Interviewer: A tryptophan on a helix of the target sits among several side chains of our nanobody. The target is a RapZ C-terminal domain-containing protein from Desulfobulbaceae.

Target sequence: MTGYAGGDCSPGFEIFSFGYKHGPPEAECVIDVRFLPNAYWVPELRPRTGLDPEVAAHALDTETGRRFLVLLEPLVAFLVAEQIRAGKGGGRLAVGCTGGRHRSVAVVERLQRLLSGRFPSLRFRHRDIDKV

Starting nanobody: DVQLVESGGGLVQPGGSLRLSCAASGFTFSDYEMGWFRQAPGKEREFIGAINSLFSNTFYAVSVKGRFTISRDNSKNTLYLQMNSLRPEDTAVYYCAAARDTDSGRPMKIYWGQGTLVTVSS

Computed backbone of the complex, before any changes:
Amino acid sequence: MTGYAGGDCSPGFEIFSFGYKHGPPEAECVIDVRFLPNAYWVPELRPRTGLDPEVAAHALDTETGRRFLVLLEPLVAFLVAEQIRAGKGGGRLAVGCTGGRHRSVAVVERLQRLLSGRFPSLRFRHRDIDKV
Amino acid sequence: DVQLVESGGGLVQPGGSLRLSCAASGFTFSDYEMGWFRQAPGKEREFIGAINSLFSNTFYAVSVKGRFTISRDNSKNTLYLQMNSLRPEDTAVYYCAAARDTDSGRPMKIYWGQGTLVTVSS
């Protein structure tokens, strides 16, 4: 009966954004969102990030984005819940786009809004948001 | 050399339809995201929509959503814009555009065609 049985083990499950051009992520699950609309077609959105509501809307307030989120939220919620039930710390889900600044950031931010109240131990990070 | 040549523009009545083509050469067509822009006289170039290289997903500006359809034929290196329910406000020079996501960290370069004029008038 040895091993970690701490109730509030850190770290918890982590969901993070990354850019494929900045190298592969270290994660058990990786979701490629390069199928979402790319903000670089719109000059005024190009210098912003997926933290900006207009950039996020460009990627996610679309038919494809809405269909994706309807499927993504329950899947991620399930994965997080199963990690918690198993008593393991440190599960990671990575969301990737080319640069890691627009689409992947927008998706992770939306997941934070949808899930953080339900899973207080869930952590969110943007790996490459400040990279060029 | 990257070349994009638009065709199919012309005069059309309000409510009419028109199909634009963009013949592409000088690059691996299937690796590029393709897009359409337009520029009315005295206005800045306006994004219309694009088609993703990865899964051929399309997305559109609000002003044309539901009326315009973008498609591509990778075997013919051709991008299409089907325009339906045309309005006088759609009068513009229409440009084909190509861009490739790179993993180099360099700014994205957009290649432009010469444009084809669409006039929507009674």
């Amino acid at each position: 009966m040895t091993g970690y049985a701490g109730g509030d083990c850190s770290p918890g499950f982590e969901i993070f954004s990354f850019g494929y051009k900045h190298g592969p992520p270290e994660a058990e699950c990786v979701i490629d969102v390069r199928f979402l609309p790319n903000a670089y077609w719109v000059p005024e959105l190009r210098p912003r990030t997926g933290l900006d509501p207009e950039v996020a809307a460009h990627a996610l307030d679309t038919e494809t984005g809405r269909r994706f989120l309807v499927l993504l939220e329950p899947l991620v919620a399930f994965l997080v819940a199963e990690q918690i039930r198993a008593g393991k710390g440190g599960g990671r889900l990575a969301v990737g786009c080319t640069g890691g600044r627009h689409r992947s950031v927008a998706v992770v931010e939306r997941l934070q809004r949808l899930l953080s109240g339900r899973f207080p131990s869930l952590r969110f990070r943007h790996r490459d948001i400040d990279k060029v | 050399d990257v070349q994009l040549v638009e065709s199919g523009g012309g005069l059309v009545q309000p409510g009419g339809s028109l199909r634009l083509s963009c013949a592409a050469s000088g690059f691996t067509f299937s690796d590029y995201e393709m897009g359409w822009f337009r520029q009315a006289p005295g206005k800045e170039r306006e994004f219309i929509g694009a088609i993703n290289s990865l899964f051929s997903n399309t997305f559109y500006a609000v002003s044309v959503k539901g009326r315009f359809t973008i498609s591509r034929d990778n075997s013919k290196n051709t991008l299409y814009l089907q325009m339906n329910s045309l309005r006088p406000e759609d009068t513009a020079v229409y440009y084909c555009a190509a861009a490739r996501d790179t993993d180099s960290g360099r700014p994205m370069k957009i290649y432009w065609g010469q444009g084809t004029l669409v006039t929507v008038s009674s």

How do they meet?

Designer: Every structure here is modelled, and every binding outcome is a prediction from that model rather than a measurement. Numbering each chain sequentially, the tryptophan is target W41. Binder E33, F37, F47, A50 and A99 surround it. The CDR2 loop lies along target R34, F35 and P37, while CDR3 reaches target N38, Y40, T98 and R103.

Interviewer: The first design changes the binder by E33I, A98R and G105M. E33 hydrogen-bonds to target Y40 and W41, A98 grazes target W41, and G105 grazes target K21 and V132. Verdict?

Designer: Predicted to be detrimental, so the start remains the running best. No reliable pose emerges. Isoleucine cannot make glutamate's side-chain hydrogen bonds, which may contribute, but the three effects are inseparable.

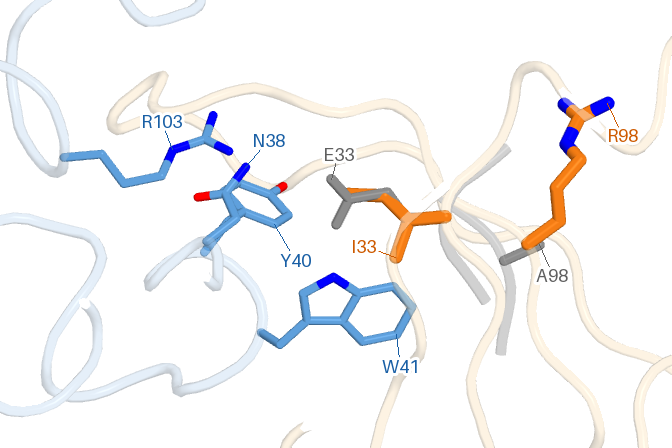
E33I and A98R near target N38, Y40, W41 and R103, with old side chains gray, new ones orange and target residues blue. Only one of the repeated predictions is pictured each time, with dashes for its possible hydrogen bonds; a bond that most other predictions lack is treated as absent in the text.

Interviewer: Binder M34 brushes target W41, F59 rests on target P37, and M108 on target Y40. Following M34I, F59K and M108V, how does binding compare with the running best?

Designer: It is predicted to be worse, and the binder's placement is uncertain. Aromatic rings stack well on proline, so lysine may suit target P37 poorly, and valine may fall short of target Y40.

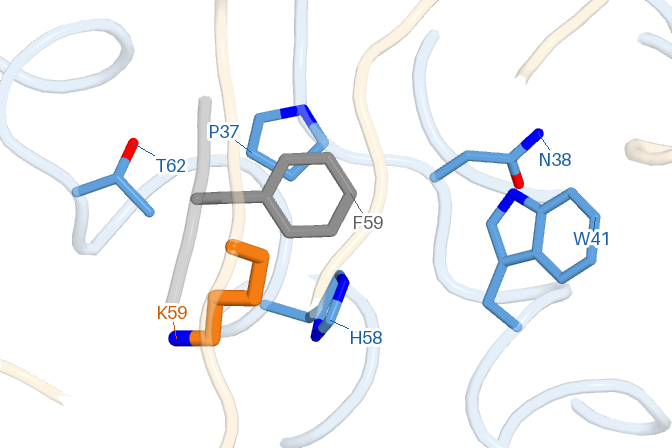
F59K near target P37, N38, W41 and H58.

Interviewer: Binder N52 skims target R34 and F35. D101 hydrogen-bonds to target N38 and T98, touches Y40 and pairs with R103, while G105 is peripheral. Do N52T, D101S and G105P improve affinity?

Designer: Yes, predicted affinity improves greatly, and all three carry forward. T52 packs against target F35, S101 hydrogen-bonds to target T98 and through its backbone to target R34, and P105 only grazes target K21. Binder E33 gives up its bond to target Y40 and takes over target N38 and R103. Removing one of two nearby acids may let the other settle against that arginine, though no change is tested alone.

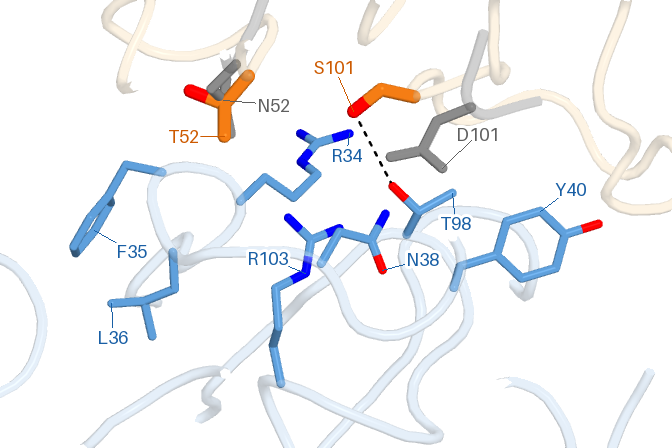
D101S and N52T near target R34, F35, N38, T98 and R103.

Interviewer: Binder L54 now covers target D32, R34 and F35, F55 also meets that F35, and S104 brushes target K21. Verdict on L54G, F55K and S104L?

Designer: Strongly detrimental in the prediction, with no dependable pose. Glycine removes a side chain and lysine replaces a ring with a charge, probably stripping the hydrophobic cover from target F35.

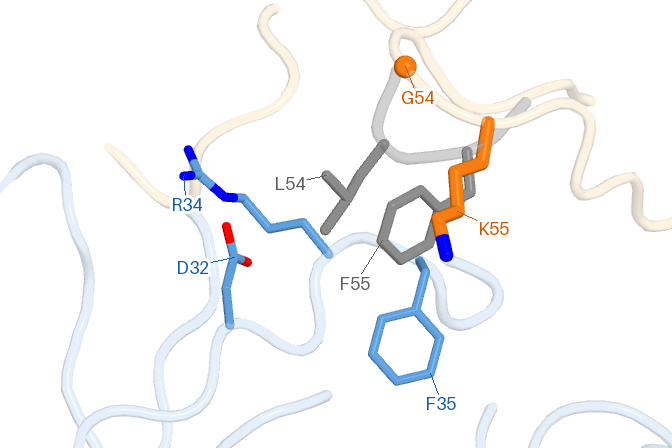
L54G and F55K overlaid on the earlier pose, beside target D32, R34 and F35.

Interviewer: Binder A99 touches target W41, P105 grazes target K21, and I110 lies against target Y40 and W41. How does binding compare after A99F, P105Y and I110D?

Designer: It is predicted to be worse than the running best. F99 reaches both target rings, Y105 meets target H22, G23 and P24, and D110 hydrogen-bonds to target Y40. However, binder S101, D103 and K109 lose polar links to target T98, R34 and Y40, respectively. The new contacts may come at the cost of displacing CDR3.

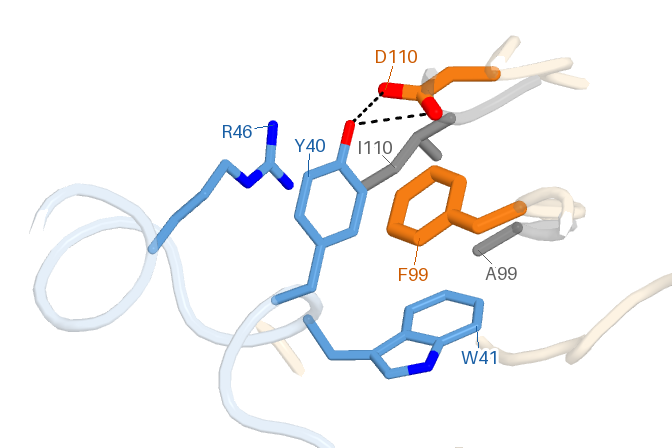
I110D and A99F near target Y40, W41 and R46.

Interviewer: Binder E33 engages target N38, W41 and R103. A50 sits against that tryptophan, and M34 hardly reaches it. Do E33I, M34L and A50L improve affinity?

Designer: No, predicted affinity drops sharply, and no pose is trustworthy. Isoleucine offers target R103 no countercharge, and leucine at binder position 50 may crowd the tryptophan.

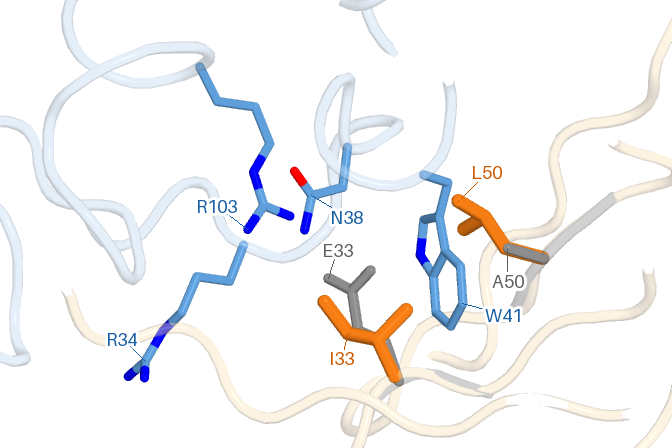
E33I and A50L overlaid on the earlier pose, near target R34, N38, W41 and R103.

Interviewer: Binder P107 makes only glancing contact with target K21. Verdict on P107Y alone?

Designer: Predicted to be strongly detrimental, without a settled pose. The contacts don't explain it. Proline restricts the backbone, so it may hold CDR3 in shape.

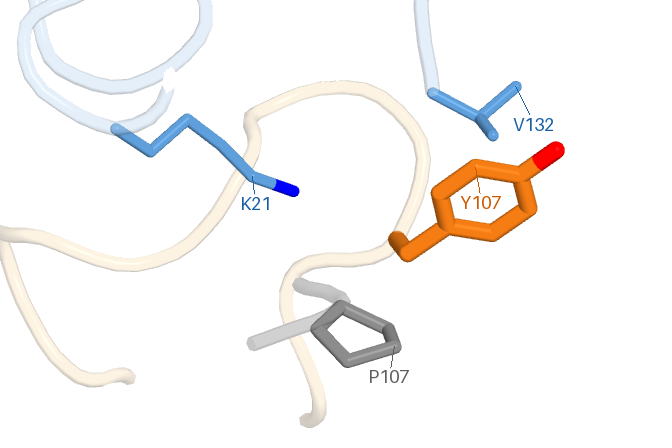
P107Y overlaid on the earlier pose, near target K21 and V132.

Interviewer: Binder E33 bonds to target N38, W41 and R103, and F59 contacts target P37, N38, W41 and H58. D103 touches target Y20 and forms a salt bridge with target R34. How does binding compare following E33Q, F59V and D103I?

Designer: It is predicted to be far worse, and the pose differs. Q33 hydrogen-bonds to target W41 and H58, V59 meets target E54, and I103 has no consistent partner. Losing both a charge and a ring beside target W41 may let the binder shift.

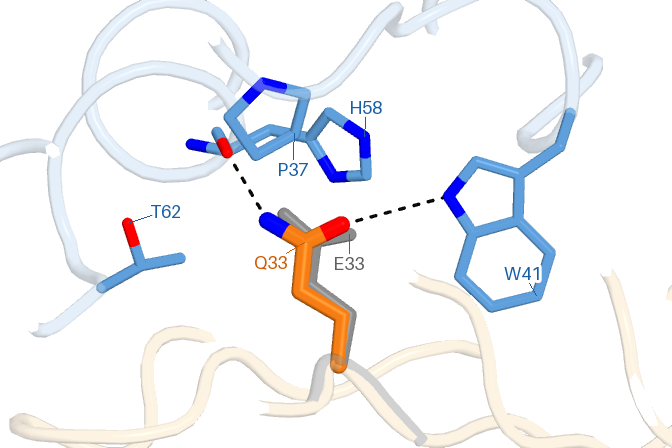
E33Q near target P37, W41, H58 and T62, with the old binder overlaid on the new pose.

Interviewer: Next are F59L, S101T and M108L. F59 covers the patch around target P37, S101 bonds to target R34 and T98, and M108 spans target K21, Y40 and T98. Does affinity improve?

Designer: No, computed affinity falls steeply, leaving no reliable pose. These changes look conservative, but leucine lacks both phenylalanine's flat face and methionine's unbranched reach, while threonine adds a methyl group. Shape probably matters at one or more of these positions.

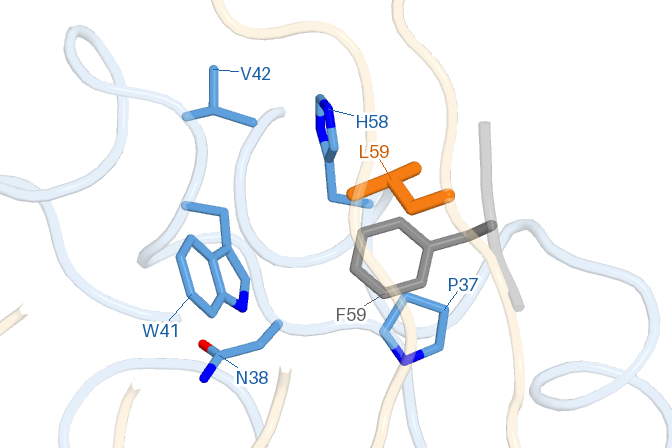
F59L near target P37, N38, W41, V42 and H58.

Interviewer: Binder M34 grazes target W41, F55 leans on target F35, and D103 meets target Y20 and R34. Verdict on M34R, F55V and D103E?

Designer: Strongly detrimental, by prediction, with the placement unresolved. Binder position 34 usually points into a nanobody's core, where arginine would be disruptive. Valine may also cover target F35 less well.

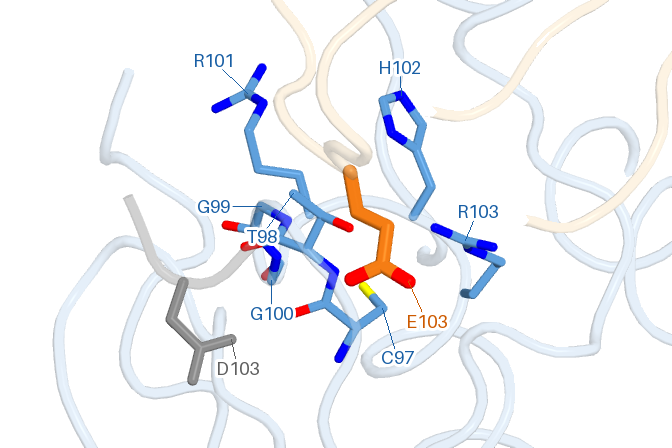
D103E overlaid on the earlier pose, with target residues C97 through R103.

Interviewer: Binder L54 contacts target D32, R34 and F35, S101 bonds to target R34 and T98, and D103 meets target Y20 and R34. Following L54I, S101T and D103Y, how does binding compare?

Designer: It is modelled as worse. I54 keeps only target R34, T101 keeps its backbone bond but loses target T98, and Y103 meets target K21 instead. Binder F59 also loses target H58, and K109 its bond to target Y40. Branching close to the backbone may fit poorly at binder positions 54 and 101.

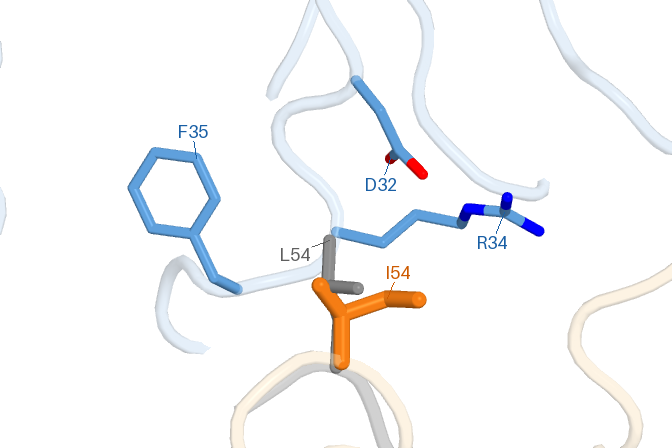
L54I beside target D32, R34 and F35.

Interviewer: Take S101R by itself, replacing the serine that bonds to target R34 and T98. Does affinity improve?

Designer: No, predicted affinity drops a long way. The arginine finds no stable contact, binder M108 loses target T98, and K109 loses its bond to target Y40. A long, positive side chain probably fits badly near target R34 and R103.

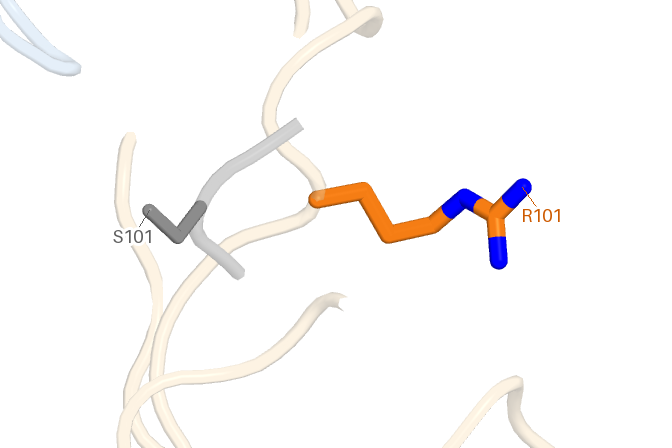
S101R with the old binder overlaid on the new pose and no target residue close enough to draw.

Interviewer: Binder T102 lightly touches target K21, R34 and T98. Verdict on T102H?

Designer: Neutral in the prediction, so threonine stays. H102 only grazes target R34 and T98, and binder S101 loses its bond to target T98. Neither side chain at position 102 seems to contribute much.

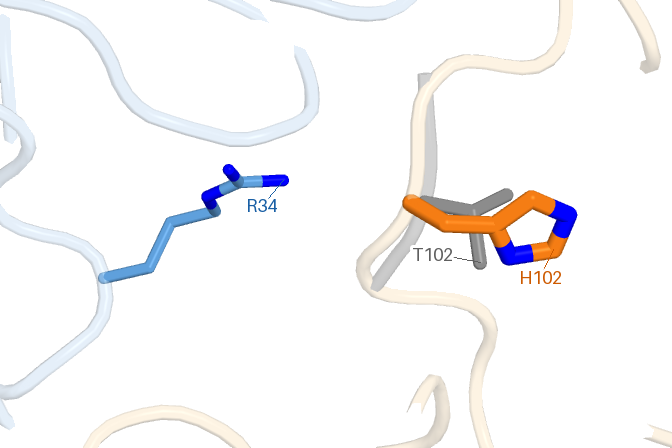
T102H beside target R34.

Interviewer: Binder E33 links target N38, W41 and R103, T52 rests on target F35, and N57 hydrogen-bonds to that residue's backbone. How does binding compare after E33D, T52N and N57L?

Designer: It is expected to be far worse, with no credible pose. Aspartate keeps the charge but may lack the reach, asparagine at position 52 scarcely met the target before, and leucine's side chain cannot hydrogen-bond. Any of these could contribute.

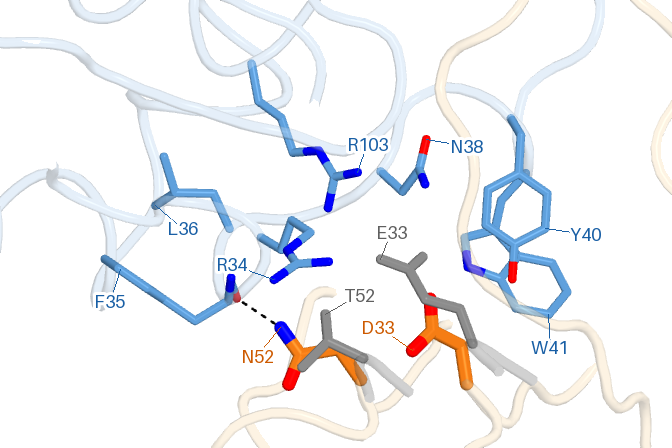
E33D and T52N near target F35, N38, W41 and R103.

Interviewer: Binder T52 contacts target F35, A97 contacts target W41, and R100 skims target T98. Do T52I, A97V and R100L improve affinity?

Designer: No, predicted affinity is much lower, and the pose is uncertain. Binder positions 52 and 97 both gain bulk against target rings, so crowding is plausible.

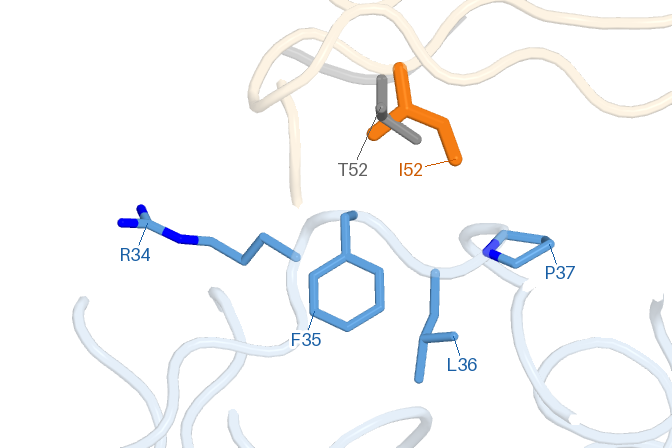
T52I near target R34, F35, L36 and P37.

Interviewer: Back to binder T102 and its faint contacts with target K21, R34 and T98. Verdict on T102G?

Designer: Predicted to be beneficial, making this the running best. G102 itself only brushes target Y20, K21, R34 and T98, but binder S101 gains a backbone hydrogen bond to target T98. Glycine may allow a turn that threonine and histidine adopt less easily.

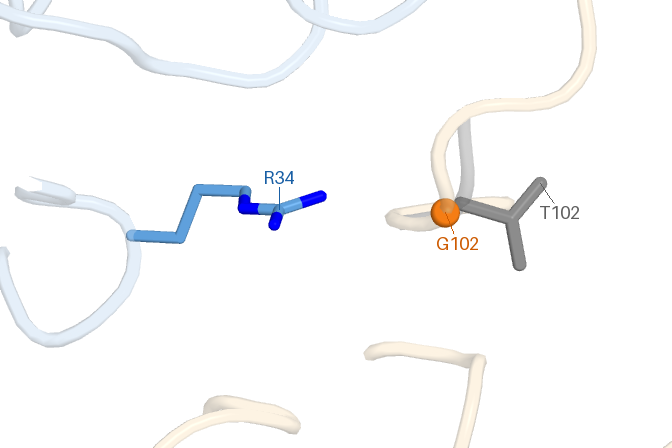
T102G beside target R34.

Interviewer: Binder R100 grazes target T98, D103 touches target Y20 and pairs with target R34, and K109 has a backbone bond to target Y40. Following R100Y, D103S and K109E, how does binding compare?

Designer: It is predicted to be better, and all three carry forward. Y100 still just grazes target T98, S103 retains target Y20 without the salt bridge, and E109 keeps the backbone bond. Binder G102 gains a backbone bond to target R34, while S101 loses its backbone bond to target T98. A less positive loop may suit the target's nearby lysine and arginines, but no single change can take the credit.

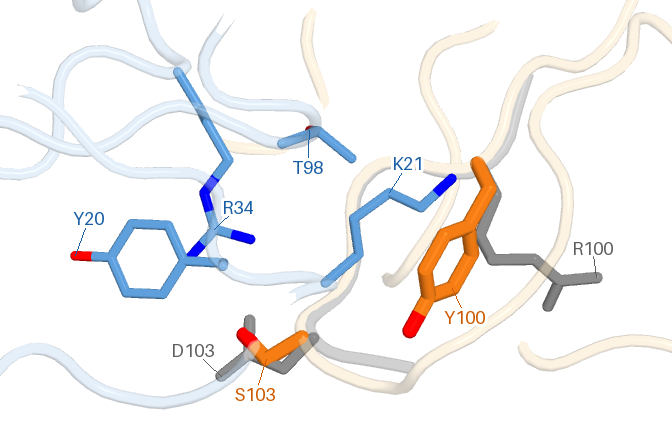
D103S and R100Y near target Y20, K21, R34 and T98.

Interviewer: Binder E33 holds target N38, W41 and R103, A99 adjoins target W41, and M108 lies across target K21, Y40 and T98. Do E33M, A99I and M108G improve affinity?

Designer: No, computed affinity drops heavily, with no clear pose. Methionine cannot form the salt bridge, isoleucine may crowd the tryptophan, and glycine probably leaves a gap beside target Y40.

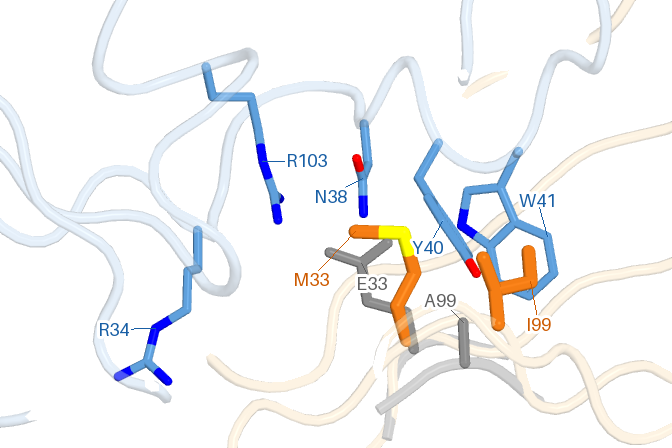
E33M and A99I overlaid on the earlier pose, near target N38, Y40, W41 and R103.

Interviewer: Which design ranks highest overall?

Designer: The one carrying N52T, R100Y, D101S, T102G, D103S, G105P and K109E. It is predicted to bind far better than the start, with a confidently modelled interface.

Its sequence: DVQLVESGGGLVQPGGSLRLSCAASGFTFSDYEMGWFRQAPGKEREFIGAITSLFSNTFYAVSVKGRFTISRDNSKNTLYLQMNSLRPEDTAVYYCAAAYSGSSPRPMEIYWGQGTLVTVSS

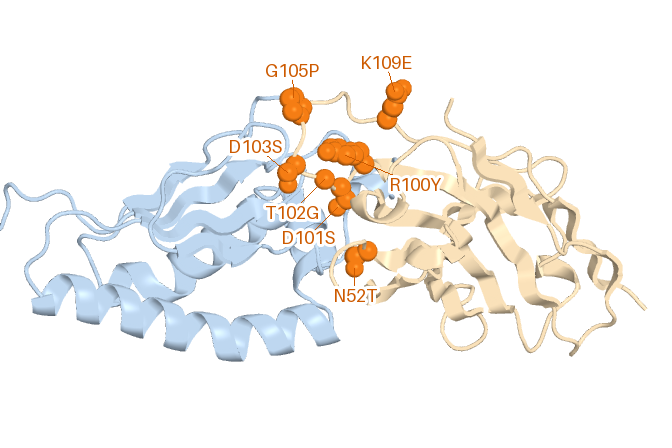
The whole final complex, with the target pale blue, the binder pale orange and side chains that differ from the start as orange spheres.

Interviewer: What does this target want from a binder?

Designer: The predictions favor a pocket for target W41, built from aromatic binder F37, F47 and F59, small A50, A97 and A99, and hydrophobic I110. Beside it, glutamate at binder position 33 hydrogen-bonds to target N38 and W41 and pairs with target R103. Target F35 is best served by packing from binder T52, L54 and F55, with N57 bonding to its backbone.

In CDR3, they favor a small serine at 101, glycine at 102, proline at 107 and methionine at 108. Much of this loop's contact comes through backbone hydrogen bonds to target K21, R34 and Y40, and a salt bridge from binder position 103 appears dispensable.

The clearest changes to avoid are S101R and P107Y, each strongly disfavored alone. With less certainty, because the changes come in groups, the predictions also disfavor replacing binder E33 or F59, enlarging the pocket's alanines, and thinning the cover over target F35.